Student: What is the target?

Tutor: It is a cyanovirin-N family protein from the leotiomyceta fungi, possibly just one domain of it. The binder is a nanobody.

Student: Here is the target sequence: MTFYHTAEDIHIDDGHVLKARLQKADGEWEDAEIDLNNHIGNDNGNFVWDGENFSESAEDIHFALEGDGDVPVLRATLMDVEGNGQARDLNLGERISNQDGSFCYGEHSHSGID

And here is the starting nanobody: QVKLEESGGGSVQAGGSLRLSCAASGHTLSIHPTGWFRQVPGKEREGVARISGSGRYTWYADSVRDRFTISQDNAKNTVYLQMNSLKLEDTAIYYCTLLGVRDRSSSKLVNVWGQGTQVTVSS

Here is the predicted structure of the unmutated complex.
Amino acid sequence: MTFYHTAEDIHIDDGHVLKARLQKADGEWEDAEIDLNNHIGNDNGNFVWDGENFSESAEDIHFALEGDGDVPVLRATLMDVEGNGQARDLNLGERISNQDGSFCYGEHSHSGID
Amino acid sequence: QVKLEESGGGSVQAGGSLRLSCAASGHTLSIHPTGWFRQVPGKEREGVARISGSGRYTWYADSVRDRFTISQDNAKNTVYLQMNSLKLEDTAIYYCTLLGVRDRSSSKLVNVWGQGTQVTVSS
């Protein structure tokens, strides 16, 4: 499920594009990207899945591996309605996976297939 | 790029009501915290009301709590400020604002302001 076991060179470009080389089922590696702004929002200084454009009200956005390299974490400071920045973490492994060398969002997809 | 157009300002007697509107283009309000600030000439701008992109969280200055209501209409990409029980001290220029927009060149959060609309409360 979690993409990190079959990914390398994981990073975030421009504050919102998750990029990596992902291993395909045949063992070959492929460049992949997913725009997190299509799937993650900021609601009152909190990350929310099934939202959008979190990076437009965030700063200090970066990726980190936690838990001995097992947890792919998005970190950012998110603006809340009180005008304060809130330092937050989001486990990307909750909803992002590697499907044969491509990033896939969610445990059930609604994008374009419905 | 982003444009904010306020409307609904004007003159009203104390105790009256006004509804301000802010229509956005070039940016989607439902994904971004939005607010109203006001400024009395010679004073600094002060926050009046704010709403989260989802609409689920609001904030009000103590001076307007229970008299003003902020809301949004996602279909029109518009934020409203309903101002009831207006007082003389509510007289100010009211600005619609996108709160904490990430400036890509500096990576800092900045506010984006509308042109402002005058509200005048008389006795």

Where is the site?

Tutor: It centres on a short helix at target residues 55 to 57 and the neighbouring loops and strands, a surface rich in acidic side chains. Numbering runs sequentially along each chain and follows no antibody scheme. All structures and binding effects here are computed, and only experiments could confirm them. Each trial edits the template, meaning the best design so far. The starting nanobody has no reliable bound model.

Student: Is R50N, in CDR2, predicted to lose or gain affinity?

Tutor: It gains predicted affinity. A bound arrangement emerges, with Asn50 hydrogen bonding to the backbone of target Val81. A short, neutral amide may fit here more easily than a long arginine. R50N enters the template.

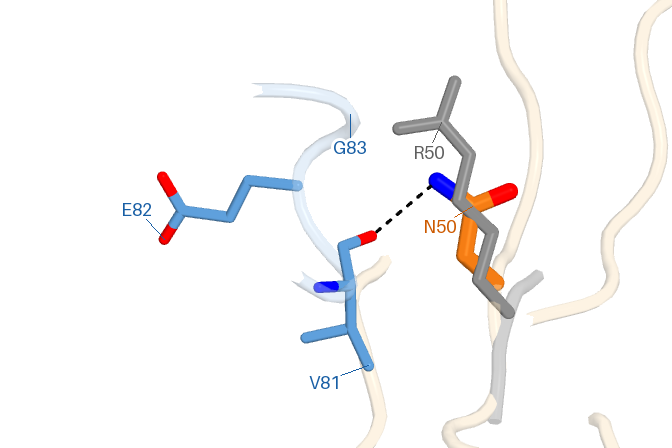
R50N beside target Val81, Glu82 and Gly83, with the old side chain gray, the new one orange and target residues blue. Each close-up shows one of several predicted models, with close polar atoms joined by dashes; the text goes by what most predictions agree on, which may be fewer bonds.

Student: How would you categorise the expected effect of G100N, in CDR3?

Tutor: Affinity-reducing, by prediction. Gly100 only grazes target Glu56, Ser57 and Met79, and with asparagine the model no longer places the binder reliably. A side chain may be hard to accommodate in this version of the nanobody. Glycine stays.

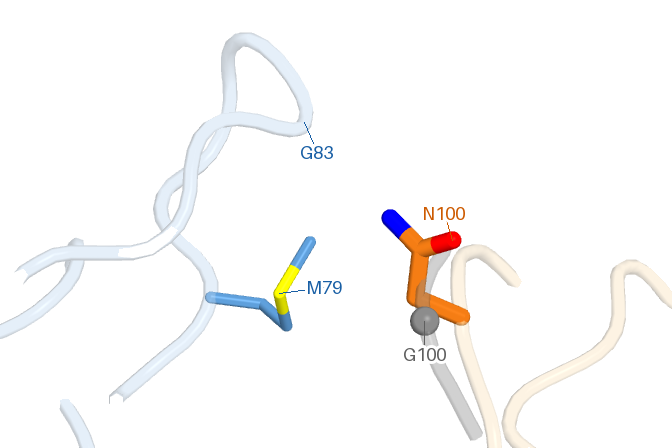
G100N with target Met79 and Gly83.

Student: Does P33T, in CDR1, bring stronger predicted binding?

Tutor: Yes, stronger binding is predicted. Pro33 only brushes target Ser57 and Met79, whereas Thr33 rests against target Val81. Threonine's methyl group plausibly suits that small hydrophobic side chain. P33T is carried forward.

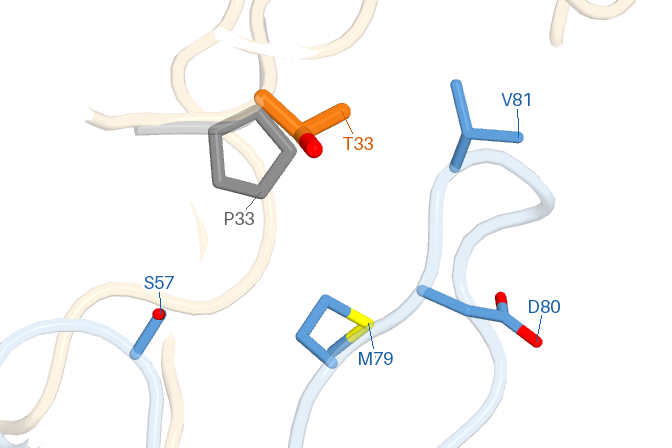
P33T with target Ser57, Met79, Asp80 and Val81.

Student: Does Y57N, in CDR2, hurt modelled binding?

Tutor: Yes, it hurts in the model. Tyr57 lies against target Asp43, Asn44 and Val81, and the smaller asparagine misses Asp43. Binder Arg104 also loses its salt bridge to target Glu56. The ring's breadth probably matters, and tyrosine stays.

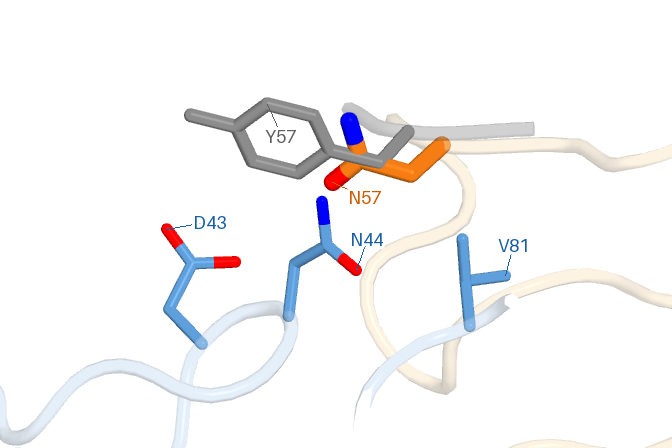
Y57N with target Asp43, Asn44 and Val81.

Student: Is the prediction for T28S, in CDR1, better, worse or a tie?

Tutor: A tie. Neither residue makes lasting contact with the target. Binder His32 gains packing against target Glu56 with no evident benefit, so the template is unchanged.

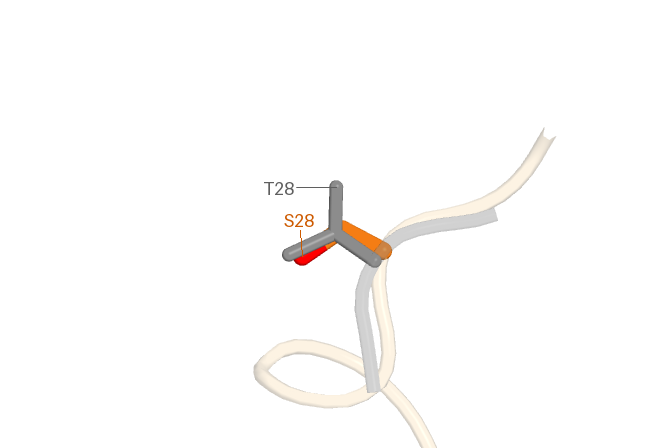
T28S, with no target residue near enough to draw.

Student: Would swapping in W59Y, in CDR2, be expected to improve the binder?

Tutor: No, it is a lateral change in the prediction. Trp59 touches target Val81 and Glu82, while tyrosine keeps only Glu82. The smaller ring appears sufficient, but the template retains tryptophan.

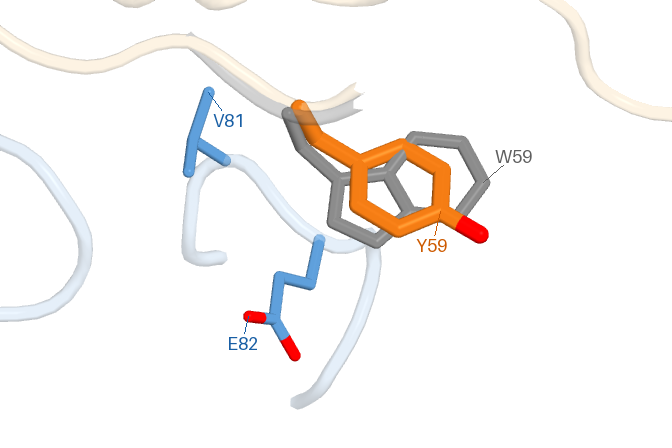
W59Y with target Val81 and Glu82.

Student: Does L29I, in CDR1, lose or gain predicted affinity?

Tutor: Neither, so it is not kept. Neither leucine nor isoleucine steadily touches the target. The salt bridge from binder Arg104 to target Glu56 disappears, which suggests it is dispensable.

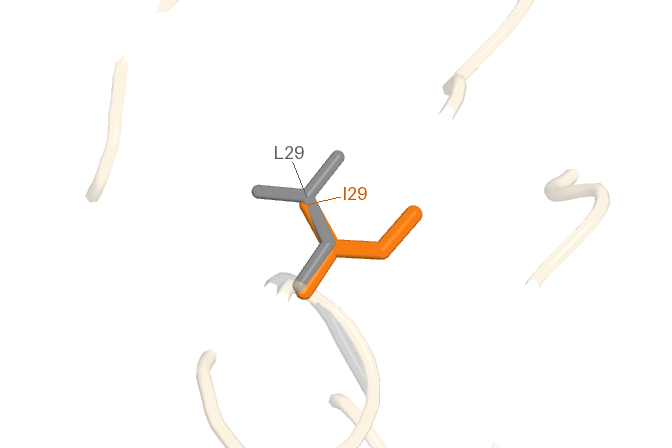
L29I, with no target residue within drawing range.

Student: Which category does the reversal N50R fall into?

Tutor: It is predicted to be affinity-reducing. Asn50 now both packs against target Val81 and hydrogen bonds to its backbone. Arginine bonds to the backbones of target Val81 and Glu82 but gives up the packing. Close fit seems to be worth more than extra hydrogen bonding, and asparagine stays.

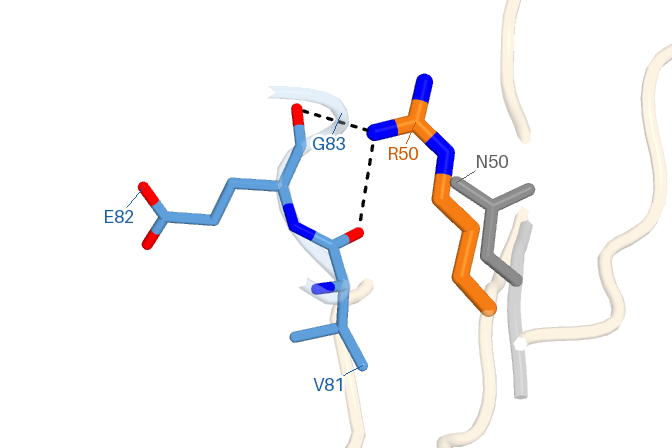
N50R with target Val81, Glu82 and Gly83.

Student: Does Y57V give stronger modelled binding than the template?

Tutor: No, modelled binding weakens. Like asparagine, valine keeps target Asn44 and Val81 but misses Asp43. Binder Asn50 also stops packing against Val81, and the Arg104 salt bridge goes. Small residues, polar or hydrophobic, seem unable to replace the ring, so tyrosine remains.

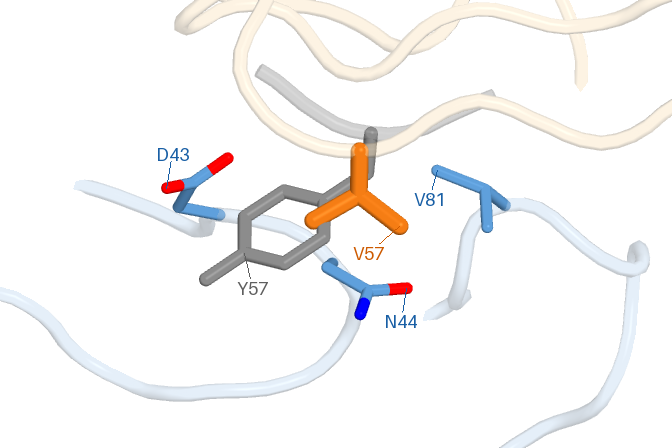
Y57V with target Asp43, Asn44 and Val81.

Student: Is N50K expected to hurt binding?

Tutor: Yes, it hurts predicted binding badly and is dropped. Lysine packs against target Val81, but its hydrogen bond moves from that residue's backbone to that of Glu82. Binder His32 shifts from target Ser57 to Glu56, and the Arg104 salt bridge is lost. Both long, positive residues fare poorly here, perhaps because their length displaces the binder.

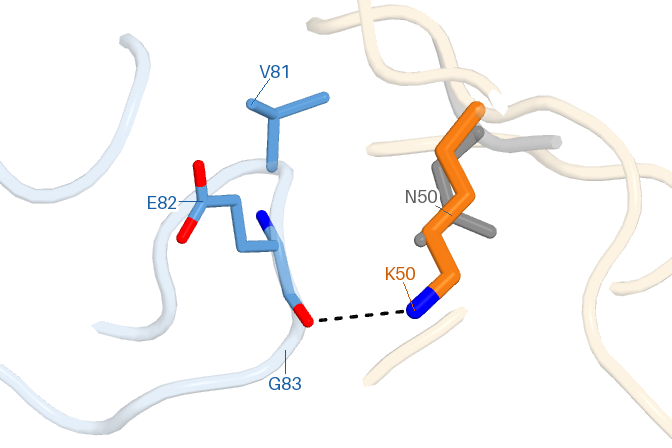
N50K with target Val81, Glu82 and Gly83.

Student: How would you tag the trial combining I31V and T33S in CDR1 with R102Q and L109A in CDR3?

Tutor: Far worse by prediction, with no dependable bound model. In the template, Ile31 rests on target Glu52 and Asn53, and Thr33 on Val81. Arg102 makes a backbone-to-backbone hydrogen bond with target Glu56 and packs against it and Ile61. Leu109 covers target Ser57, Ala58, Glu59 and Met79, and its backbone bonds to Glu59. Every edit shrinks a contacting side chain, which may remove too much packing, but none can be blamed individually. None is kept.

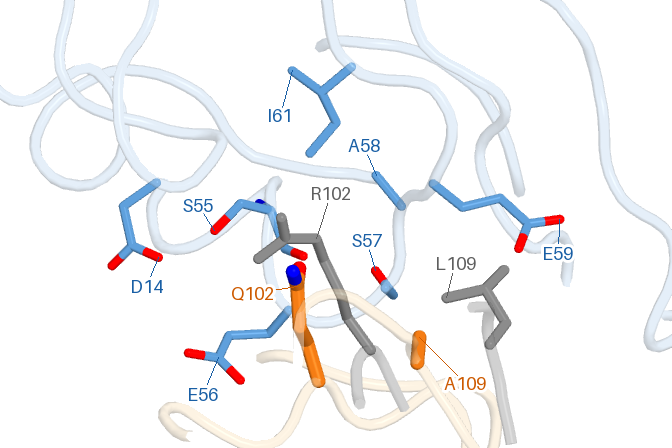
R102Q and L109A laid onto the earlier design's pose, with target Asp14, Ser55, Glu56, Ser57, Ala58, Glu59 and Ile61.

Student: Would Y57L be a predicted improvement?

Tutor: No, it is a large predicted setback. Tyrosine's packing against target Asp43, Asn44 and Val81 gives way to a binder the model cannot place with confidence. Hydrophobic bulk alone seems insufficient, though the contacts do not explain why leucine fares worse than valine. Tyrosine stays.

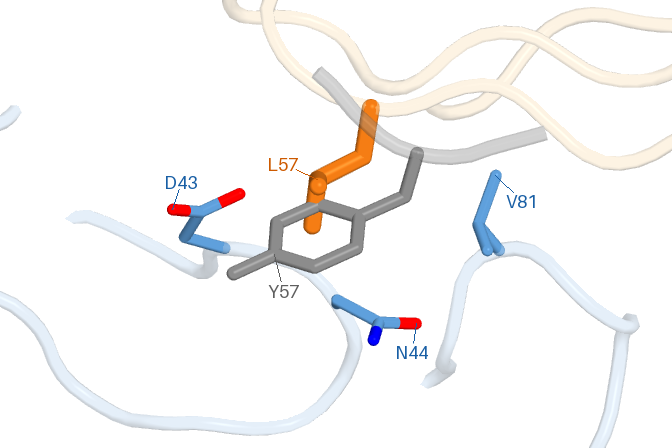
Y57L with target Asp43, Asn44 and Val81.

Student: Does W59M lose or gain affinity in the model?

Tutor: It loses a great deal of predicted affinity and is dropped. Methionine keeps target Glu82 and loses Val81, and the Arg104 salt bridge goes. Yet tyrosine also lost Val81 and tied, so the contacts alone do not explain this. A rigid aromatic ring may serve better than a flexible chain.

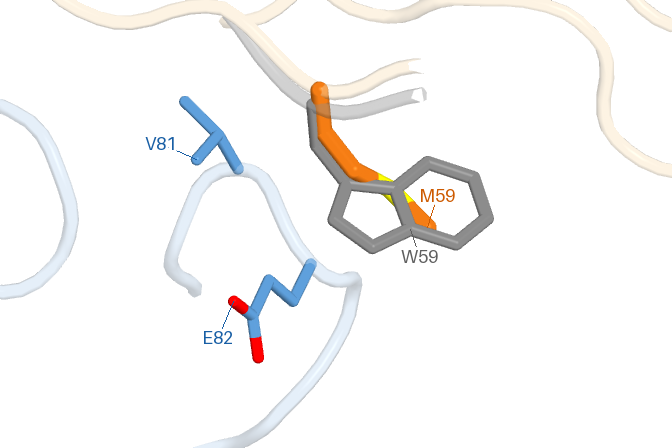
W59M with target Val81 and Glu82.

Student: How would you categorise I31L, T58A, R104M and L109P together?

Tutor: As affinity-reducing in the prediction. Leu31 keeps target Glu52 but loses Asn53, and Ala58 in the binder's CDR2 loses threonine's faint touch on target Val81. Met104 in CDR3 trades the salt bridge for packing against target Ser55. Pro109 merely skims target Glu59, losing leucine's broad coverage and, having no backbone NH, perhaps the means to hydrogen bond there. Binder His27 and His32 gain contact with target Glu56, while Asn50 loses its packing. Proline is a plausible culprit, but it is not isolated. The template stands.

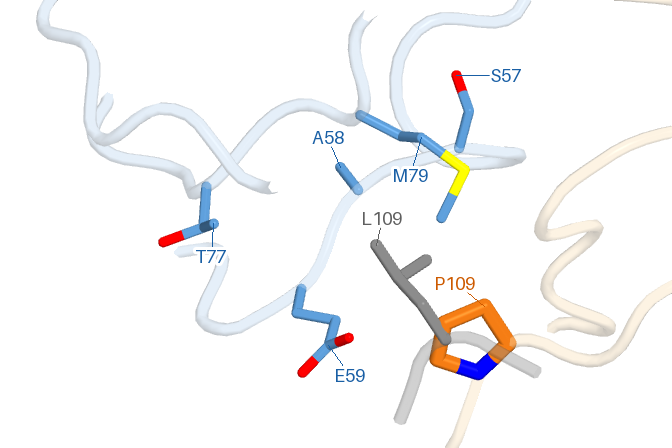
L109P with target Ser57, Ala58, Glu59, Thr77 and Met79.

Student: Do S52R, Y57R and T58P in CDR2, with G100R in CDR3, strengthen predicted binding?

Tutor: No, predicted binding weakens sharply, and no trustworthy complex remains. In the template, Ser52 lightly touches target Asp43 and Val81, Thr58 grazes Val81, and Gly100 sits near Glu56, Ser57 and Met79. Arginines may crowd the small positions despite the acidic surface, while the Tyr57 ring is lost and proline constrains the backbone. These effects cannot be separated, and all the edits are discarded.

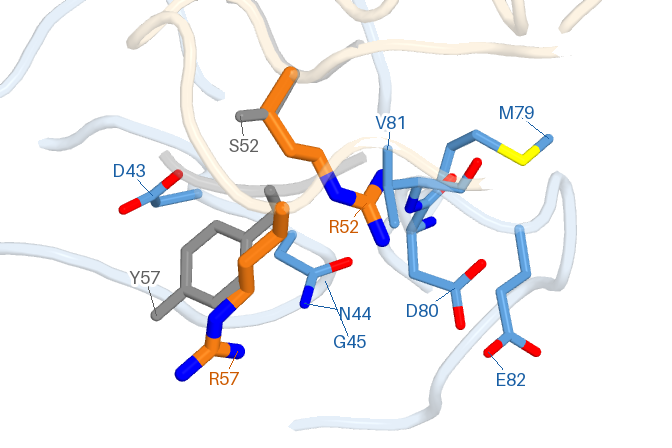
S52R and Y57R laid onto the earlier design's pose, with target Asp43, Asn44, Gly45, Met79, Asp80, Val81 and Glu82.

Student: Does L99I, in CDR3, hurt modelled binding?

Tutor: No, it is essentially unchanged. Leu99 skims target Met79 and Gly83, whereas isoleucine packs properly against Met79. The Arg104 salt bridge is lost, and with no net gain, leucine stays.

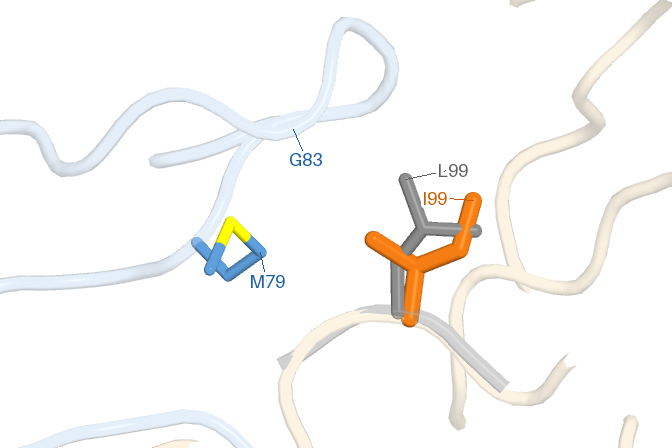
L99I with target Met79 and Gly83.

Student: Are I31V, W59Y, G100N and L109W together predicted to be better, worse or a tie?

Tutor: Better, and they all enter the template. Val31 preserves packing against target Glu52 and Asn53, and Tyr59 keeps Glu82 but not Val81. Asn100 packs against target Met79, which glycine only grazed. Trp109 covers Ser57, Ala58, Glu59 and Met79, as leucine did, without the backbone hydrogen bond. Binder His27 and His32 now hydrogen bond to target Glu56, with His27 also packing against it. Meanwhile Arg102 loses its packing on Glu56, Arg104 its salt bridge, and Asn50 its packing on Val81.

The broad tryptophan ring may suit this patch, but no single edit can take the credit. G100N hurt the prediction on its own in an earlier template, so its effect seems to depend on context.

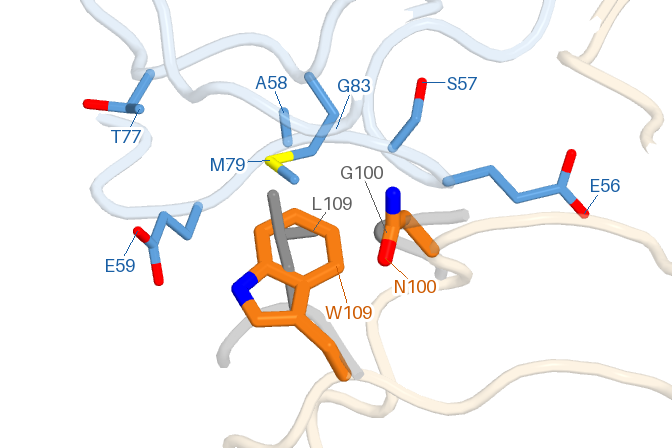
L109W and G100N with target Glu56, Ser57, Ala58, Glu59, Thr77, Met79 and Gly83.

Student: Would swapping in N100S be expected to improve on that template?

Tutor: No, the prediction makes it a lateral change. Serine packs against target Met79 just as asparagine does, so the amide appears unnecessary. Asn100 stays.

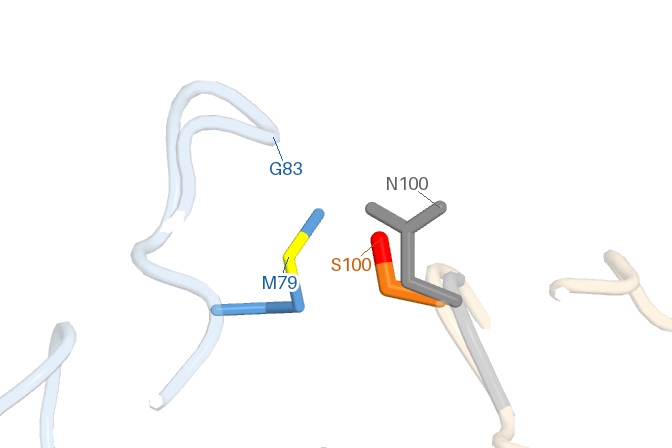
N100S with target Met79 and Gly83.

Student: Which design is best overall?

Tutor: The one carrying I31V, P33T, R50N, W59Y, G100N and L109W. Its predicted binding is far better than the start's, although confidence in the modelled interface is only moderate.

Its sequence is: QVKLEESGGGSVQAGGSLRLSCAASGHTLSVHTTGWFRQVPGKEREGVANISGSGRYTYYADSVRDRFTISQDNAKNTVYLQMNSLKLEDTAIYYCTLLNVRDRSSSKWVNVWGQGTQVTVSS

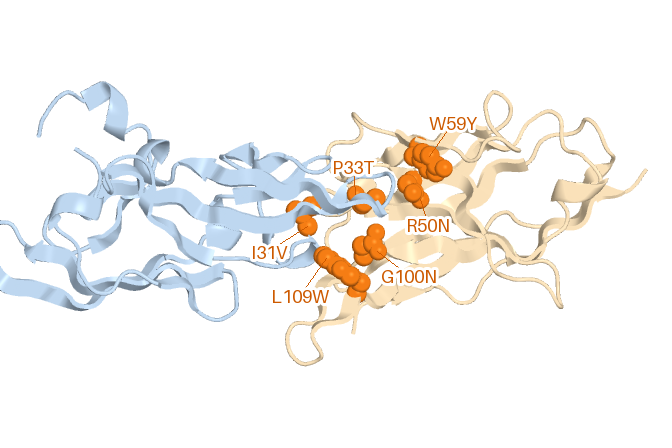
The whole final complex, with the target pale blue, the binder pale orange and side chains that differ from the start as orange spheres.

Student: What does this target want from a binder?

Tutor: Around target Val81 and Glu82, the predictions favor compact polar residues flanked by aromatic rings. Binder Thr33 packs against Val81 and Asn50 bonds to its backbone. Tyr57 spans target Asp43, Asn44 and Val81, and either tyrosine or tryptophan at binder position 59 covers Glu82.

Across target Ser57 to Glu59 and Met79, they favor a large hydrophobic residue at binder position 109, with asparagine or serine at 100 alongside tryptophan. Valine or isoleucine at binder position 31 covers target Glu52 and Asn53.

The acidic residues have polar partners in the final model, though their individual value is untested. Target Asp43 takes hydrogen bonds from binder Ser52 and Ser54 and a salt bridge from Arg56. Target Glu56 bonds to binder His27, His32 and the backbone of Arg102, whose side chain pairs with target Glu59. Binder Arg104 bonds to the backbones of target Ser55 and Ala58.

Conservative edits at binder positions 28, 29 and 99 make little predicted difference. The predictions argue against long, positive residues at 50, asparagine, valine or leucine at 57, methionine at 59, and shrinking several contacting side chains at once. Even on this acidic surface, they favor a close fit over simply adding positive charge.